Q: The target is a DUF3168 domain-containing protein from Symbiobacterium.

Target sequence: MEIAVRAHLINDPAVQALVDTRIYPDVLPQGVVYPAIRYHRIDTPRVYTKGGYAGLSRPRLQIDCYATTYVAVRNLAAAVRAAMERYPGPAVCENEQDGYEETPDPPVYVRTLEFRIWHRE

Starting binder: MDPVEEIYVKLEKYEDSDNLLEDARKVVEEVLGGKVSREELKQTISDLFMLIIEMLPKGEKVNEKLVKQLMKYMSDNNRRILERVLKKHGVKV

Folding the sequences together gives this model.
């Protein structure tokens, strides 16, 4: 599932214009260029019926947008949200959360989007 | 002017408001030119949070009364971050 989402985001023109190919699983590389995206799968609940496992799961994907200005992180998060609205499978944004990392110079702004995705295995 | 900056400036007139959330909705609707959903208002408050956070390291003066009011409507997460940054930069609210 997360591989398909990465492929979707990296091929989206608006997202690509902002981050090029800087979309990383789990951990940003040291010395990363901003803006950048990190993604992480939080959980993968499975769907069951009376007949057992339905072959369907509902993974929750965390997409973290990073930038060094508030305008840049706002624009990146908006581009990601718009791209995910065009995701070919069902996907619902269930949460948005802000972050601010003070250790880097300049400081880094984070906007996190959490999507519930409907995945057929 | 960035719409979030325009909203901040217009909200300074309401620093002593009894119901800043309702004043903010009206200002946001004026600036954006239409009705604003609850989710759009929450988003705008998050954007105002980030604008304020960016102002402080640049040495720009924040409207302390307005910031104190806005903090009442921020998420717990954003409020904690803003409190930490305000303290770091010597701003008391």
């Amino acid at each position: 599932m997360e591989i398909a989402v990465r492929a979707h985001l990296i091929n989206d023109p608006a997202v690509q214009a902002l981050v090029d190919t800087r979309i990383y699983p789990d951990v940003l590389p040291q010395g990363v260029v901003y803006p950048a995206i990190r993604y992480h799968r939080i959980d993968t609940p499975r769907v069951y019926t009376k007949g057992g496992y339905a072959g369907l799961s509902r993974p929750r994907l965390q997409i973290d947008c990073y930038a060094t200005t508030y305008v840049a992180v706002r624009n990146l998060a908006a581009a990601v949200r718009a791209a995910m609205e065009r995701y070919p499978g069902p996907a619902v944004c269930e949460n948005e959360q802000d972050g601010y990392e003070e250790t880097p110079d300049p400081p880094v702004y984070v906007r996190t989007l959490e999507f519930r995705i409907w995945h057929r295995e | 002017m960035d719409p979030v900056e325009e909203i901040y400036v217009k909200l300074e007139k309401y620093e002593d408001s009894d119901n800043l959330l309702e004043d903010a909705r009206k200002v946001v609707e004026e600036v954006l030119g239409g009705k604003v959903s609850r989710e759009e208002l929450k988003q705008t408050i998050s954007d105002l949070f980030m604008l304020i956070i960016e102002m402080l390291p640049k040495g720009e003066k924040v409207n302390e009364k307005l910031v104190k009011q806005l903090m009442k409507y921020m998420s717990d997460n954003n409020r904690r971050i803003l409190e930490r940054v305000l303290k770091k930069h010597g701003v008391k609210v």

A: All structures and changes in binding described here are computed predictions, not laboratory measurements.

Q: What does P to R at position 57, in the binder's third helix, do?

A: Predicted affinity increases greatly, and this variant becomes the running best. Proline only grazes the target's Y100. Arginine lies against the target's P107 and Y109 and hydrogen bonds to the backbone of T68 and P107, while binder E54 gains a hydrogen bond to Y109. A long side chain tipped with hydrogen bond donors seems well suited to reaching these loops.

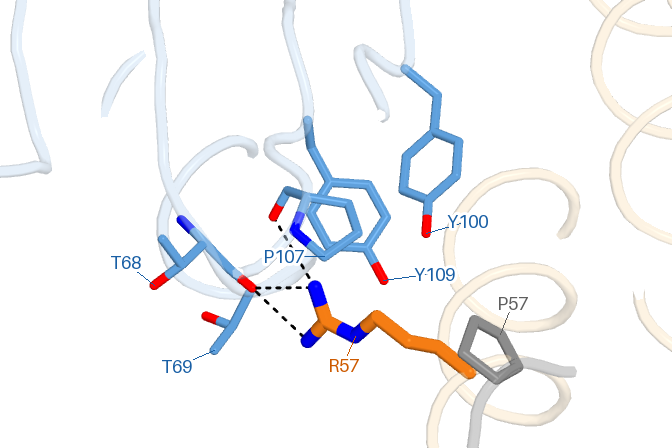
P to R at position 57 near target T68, P107 and Y109, with the old side chain gray, the new one orange and target residues blue. Each close-up shows one of several predicted models, with close polar atoms joined by dashes; the text follows the consensus of the predictions, so the two can differ.

Q: And R to I at position 57?

A: Predicted binding is sharply reduced, so arginine stays. Isoleucine just brushes the target's Y100 and Y109, and the backbone hydrogen bonds disappear. This suggests that arginine contributes more than the mere removal of proline.

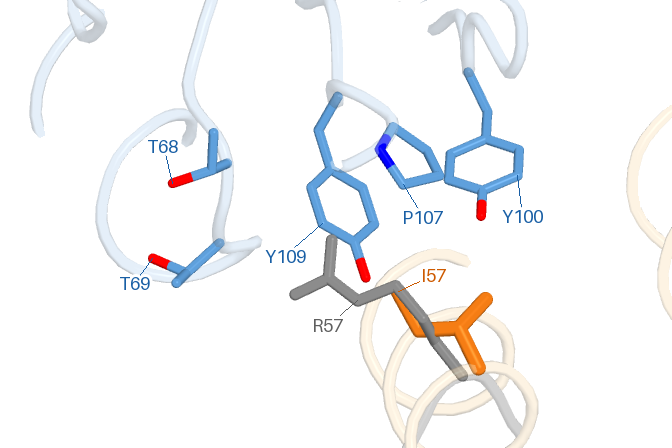
R to I at position 57, with target T68, Y100, P107 and Y109.

Q: What about D to H at position 47, in the same helix?

A: It is predicted to be helpful and joins R57 in the running best. Aspartate touches the target's R74 and forms a salt bridge with R111. Histidine instead hydrogen bonds to E96, D98 and R111, and binder S46 gains a hydrogen bond to the backbone of D98. A ring that can both donate and accept hydrogen bonds probably fits this mostly acidic patch better than a negative charge does.

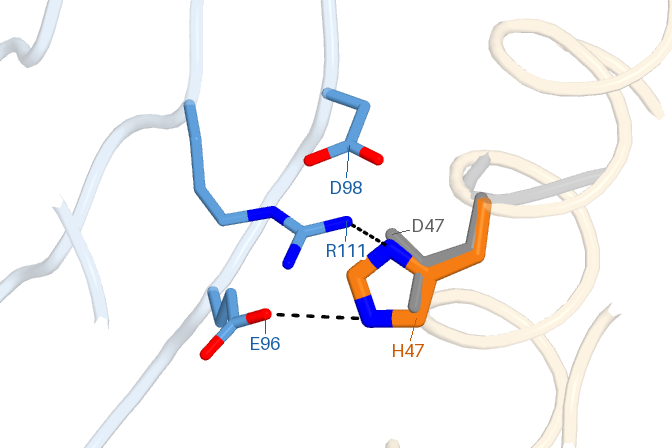
D to H at position 47, with target E96, D98 and R111 and the old binder overlaid on the new pose.

Q: How does I to Q at position 81, in the fifth helix, fare?

A: The calculation strongly disfavors it. Isoleucine rests against the target's Y100, whereas glutamine hydrogen bonds to that residue's backbone. The new bond apparently cannot replace nonpolar contact with the tyrosine.

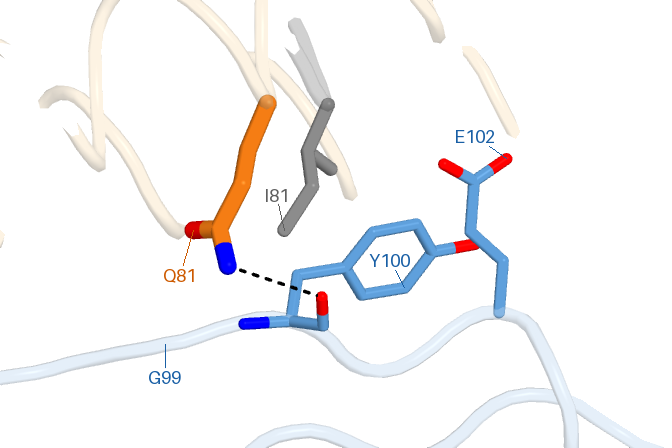
I to Q at position 81, with target G99, Y100 and E102.

Q: What happens with R to F at position 57?

A: Predicted affinity decreases steeply, and the binder can no longer be placed reliably. Phenylalanine might cover the target's tyrosines, but it cannot make arginine's hydrogen bonds to T68, P107 and Y109. As with isoleucine, nonpolar bulk seems a poor substitute.

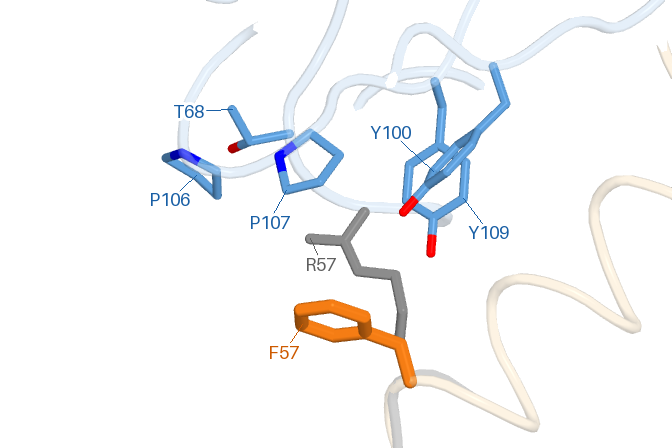
R to F at position 57, overlaid on the earlier pose, with target T68, Y100, P107 and Y109.

Q: And N to D at position 78, in the fifth helix?

A: This is predicted to be very harmful. Asparagine hydrogen bonds to the backbone of the target's D98. With aspartate the binder docks differently, placing the new charge in a salt bridge with R116 but also near the negative E94. Losing the amide donor and adding charge beside an acidic strand may unsettle the original pose.

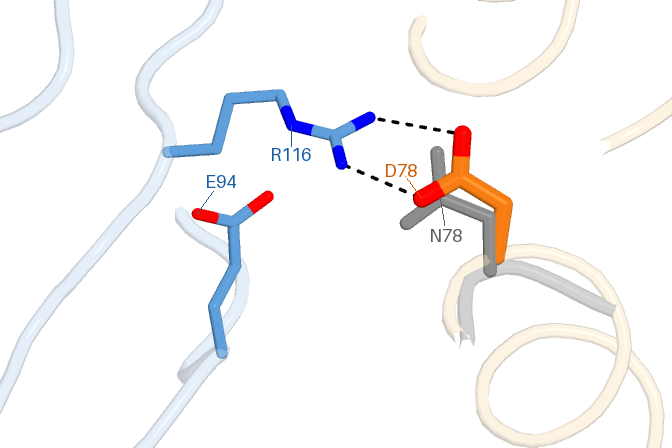
N to D at position 78, with target E94 and R116 and the old binder overlaid on the new pose.

Q: What about M to F at position 50, in the third helix?

A: Predicted binding is greatly reduced. Both side chains touch the target's Y70, V73, D98 and Y109, so those contacts do not explain it. Binder S46 does lose its hold on Q97 and the backbone of D98, hinting that the rigid ring shifts the helix.

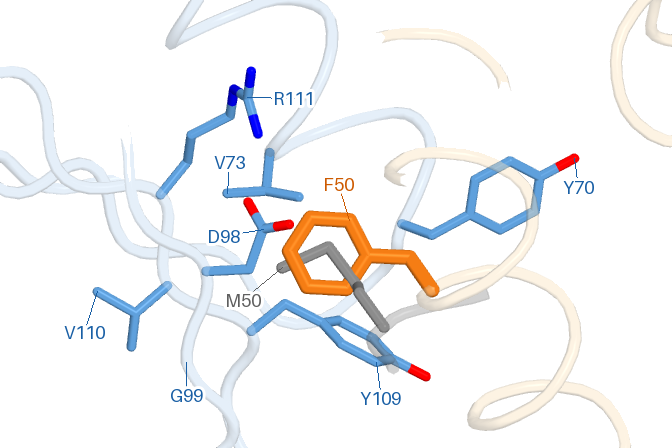
M to F at position 50, with target Y70, V73, D98 and Y109.

Q: What does S to W at position 46, a turn earlier, do?

A: It is heavily disfavored by the calculation, which finds no dependable docking arrangement. Serine sits against the target's Q97 and D98 and hydrogen bonds to the backbone of D98. Tryptophan removes that hydroxyl and probably crowds the strand.

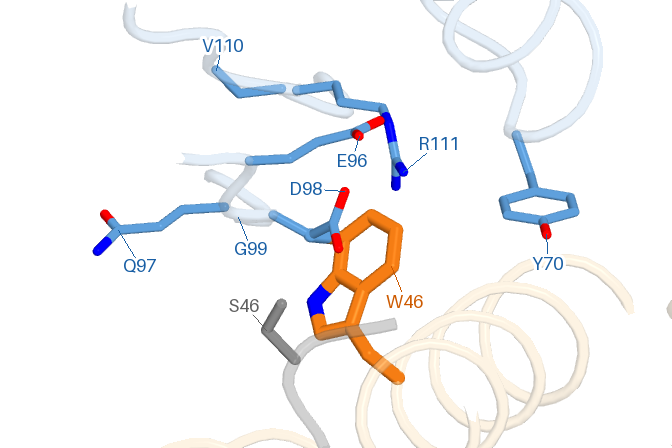
S to W at position 46, with target E96, Q97, D98 and R111.

Q: And R to H at position 84, in the fifth helix?

A: Predicted binding is essentially unchanged, and the running best keeps arginine. Its salt bridge with the target's E102 gives way to a histidine that touches and hydrogen bonds to the same glutamate. Either polar partner appears adequate.

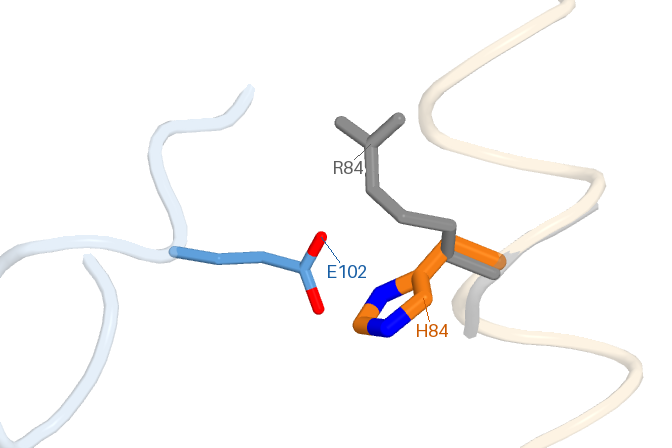
R to H at position 84, with target E102.

Q: How about F to K at position 49, in the third helix?

A: Predicted affinity decreases by a wide margin. Phenylalanine covers the target's G99 and Y100, while lysine only skims D98. Glycine leaves the strand exposed for a flat ring to lie on, and a nearby opposite charge seems poor compensation.

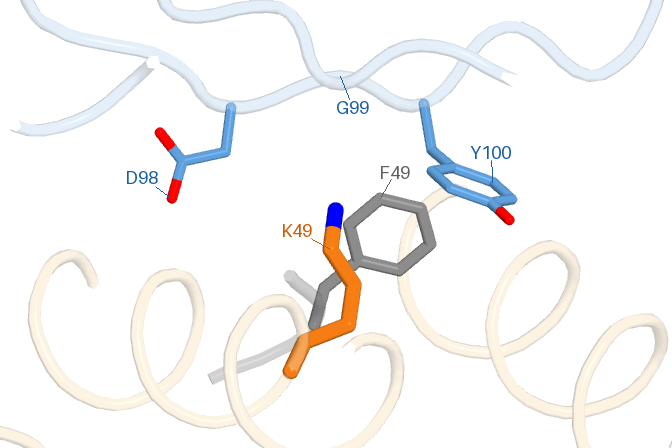
F to K at position 49, with target D98, G99 and Y100.

Q: And K to I at position 42, earlier in that helix?

A: The substitution is predicted to be harmful, though less so than the preceding one. Lysine has only marginal contact with the target's Q97, and isoleucine makes no consistent contact. Binder S46 and H47 lose some packing, but the cause is unclear.

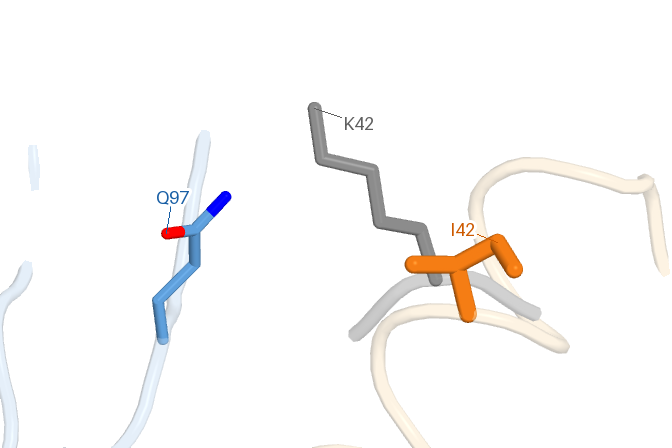
K to I at position 42, with target Q97.

Q: What happens with S to A at position 46?

A: Predicted binding is severely reduced, leaving the binder's placement uncertain. Alanine is too small to crowd anything, but like tryptophan it lacks serine's hydroxyl. The hydrogen bond to the backbone of the target's D98 therefore looks important.

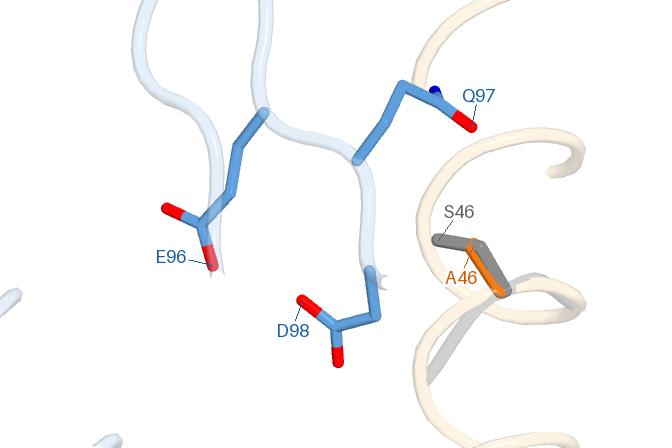
S to A at position 46, overlaid on the earlier pose, with target E96, Q97 and D98.

Q: And H to W at position 47?

A: The calculation disfavors it strongly. Tryptophan leans on the target's Y70, R74 and R111, abandoning histidine's hydrogen bonds to E96, D98 and R111. Binder S46 also loses its backbone bond. A compact polar ring seems to fit better than a large, mostly nonpolar one.

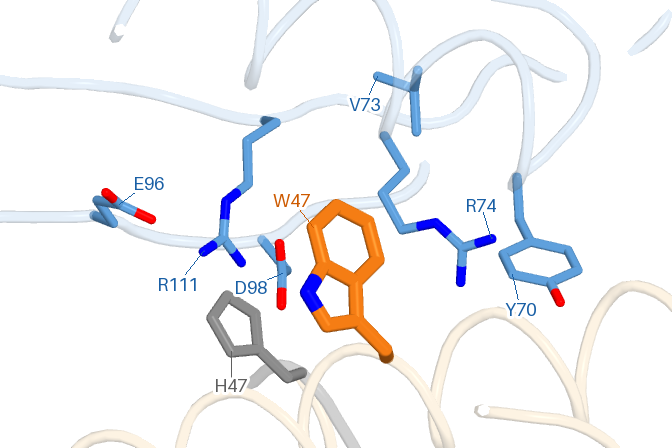
H to W at position 47, with target Y70, R74, E96, D98 and R111.

Q: What does I to A at position 53, in the third helix, do?

A: Predicted affinity decreases drastically, and no trustworthy pose emerges. Isoleucine presses against the target's Y100, and a lone methyl group probably leaves a gap there.

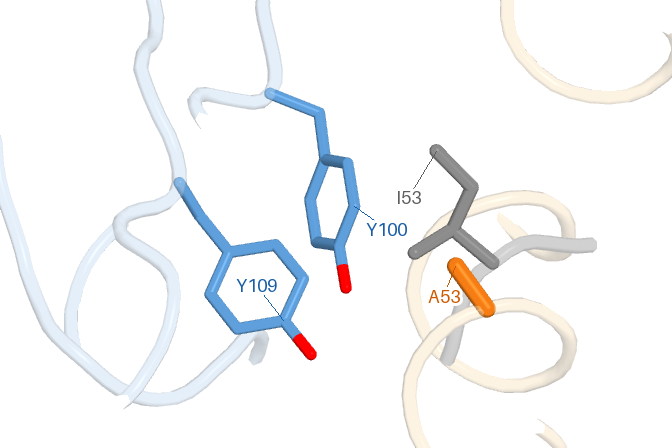
I to A at position 53, with target Y100 and Y109.

Q: And E to W at position 54, next door?

A: It is predicted to be highly harmful, with the docking left unresolved. Glutamate lies along the target's Y70 and Y109 and hydrogen bonds to Y109. Tryptophan lacks that acceptor and may be too bulky for the space.

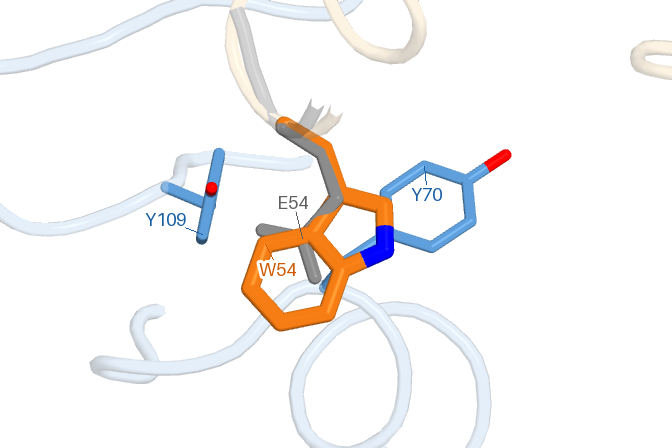
E to W at position 54, overlaid on the earlier pose, with target Y70 and Y109.

Q: What about V to P at position 85, in the fifth helix?

A: Predicted binding is far weaker, and the modelled complex becomes unreliable. Valine touches the target's Y100. Proline has no backbone NH to continue the helix's hydrogen bonding, so it may distort the binder itself.

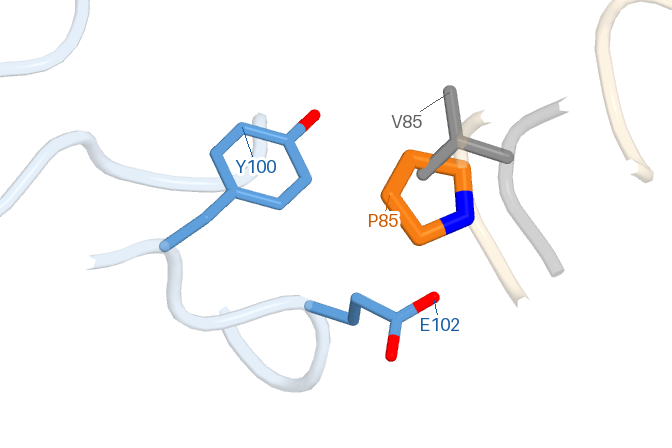
V to P at position 85, overlaid on the earlier pose, with target Y100 and E102.

Q: How does L to F at position 51, in the third helix, fare?

A: Predicted affinity decreases substantially. Phenylalanine makes fuller contact with the target's Y70 than leucine does, but binder Q43 loses contact with E96, and S46 loses its bond to the backbone of D98. Extra bulk may tip the helix away from that strand.

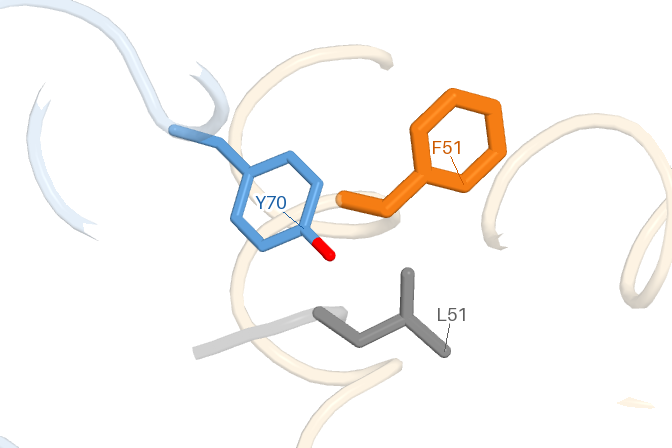
L to F at position 51, with target Y70.

Q: And M to S at position 50?

A: Predicted binding is improved, making this the running best. Serine gives up methionine's contact with the target's V73, still touches Y70, D98 and Y109, and adds a hydrogen bond to D98. Binder L51 and I53 now meet Y70 and Y109 respectively, although H47 loses its hydrogen bonds to D98 and R111. Together with the phenylalanine variant, this suggests that a small polar residue lets the helix seat better.

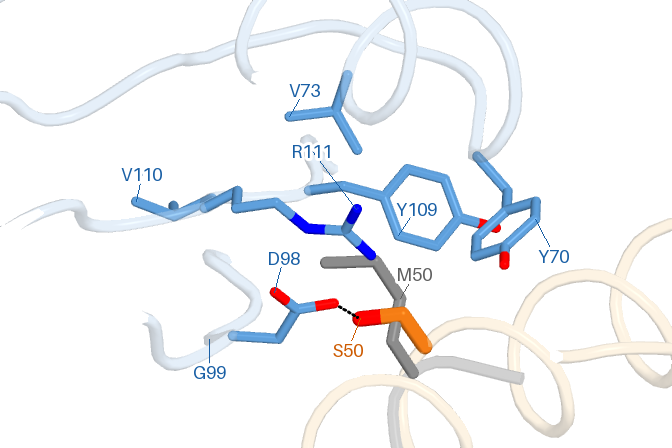
M to S at position 50, with target Y70, V73, D98 and Y109.

Q: Which design is best overall?

A: The one carrying R57, H47 and S50. Its predicted binding is much better than the starting binder's, and its interface is modelled with confidence.

Final sequence: MDPVEEIYVKLEKYEDSDNLLEDARKVVEEVLGGKVSREELKQTISHLFSLIIEMLRKGEKVNEKLVKQLMKYMSDNNRRILERVLKKHGVKV

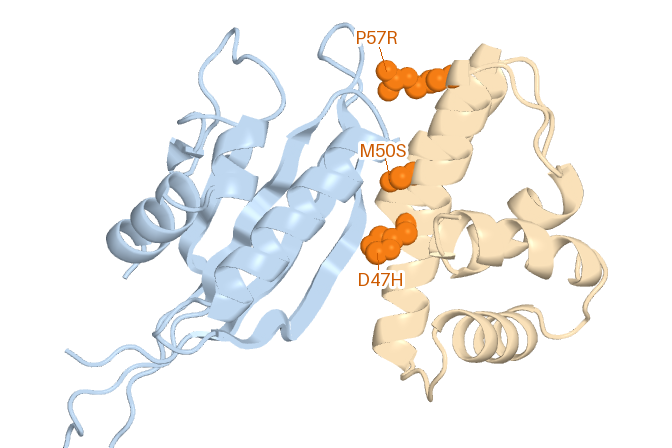
The final complex, with the target pale blue, the binder pale orange and side chains that differ from the start as orange spheres.

Q: What does this target want from a binder?

A: The predictions favor compact polar side chains along the target's E96 to D98: binder S46 and N78 bonding to the backbone of D98, S50 bonding to D98, and H47 bonding to E96. Around the target's Y100, they favor nonpolar cover from binder F49, I53, I81 and V85. Binder E54 supplies an acceptor for Y109, R57 reaches the backbone of T68 and P107 with its donors, and either arginine or histidine at position 84 serves E102.

The predictions disfavor larger aromatic rings at binder positions 46, 47, 50, 51 and 54, nonpolar replacements at 42, 46 and 57, and negative charge at 47 or 78. They also argue against proline at 85 and against making the cover over Y100 smaller or more polar.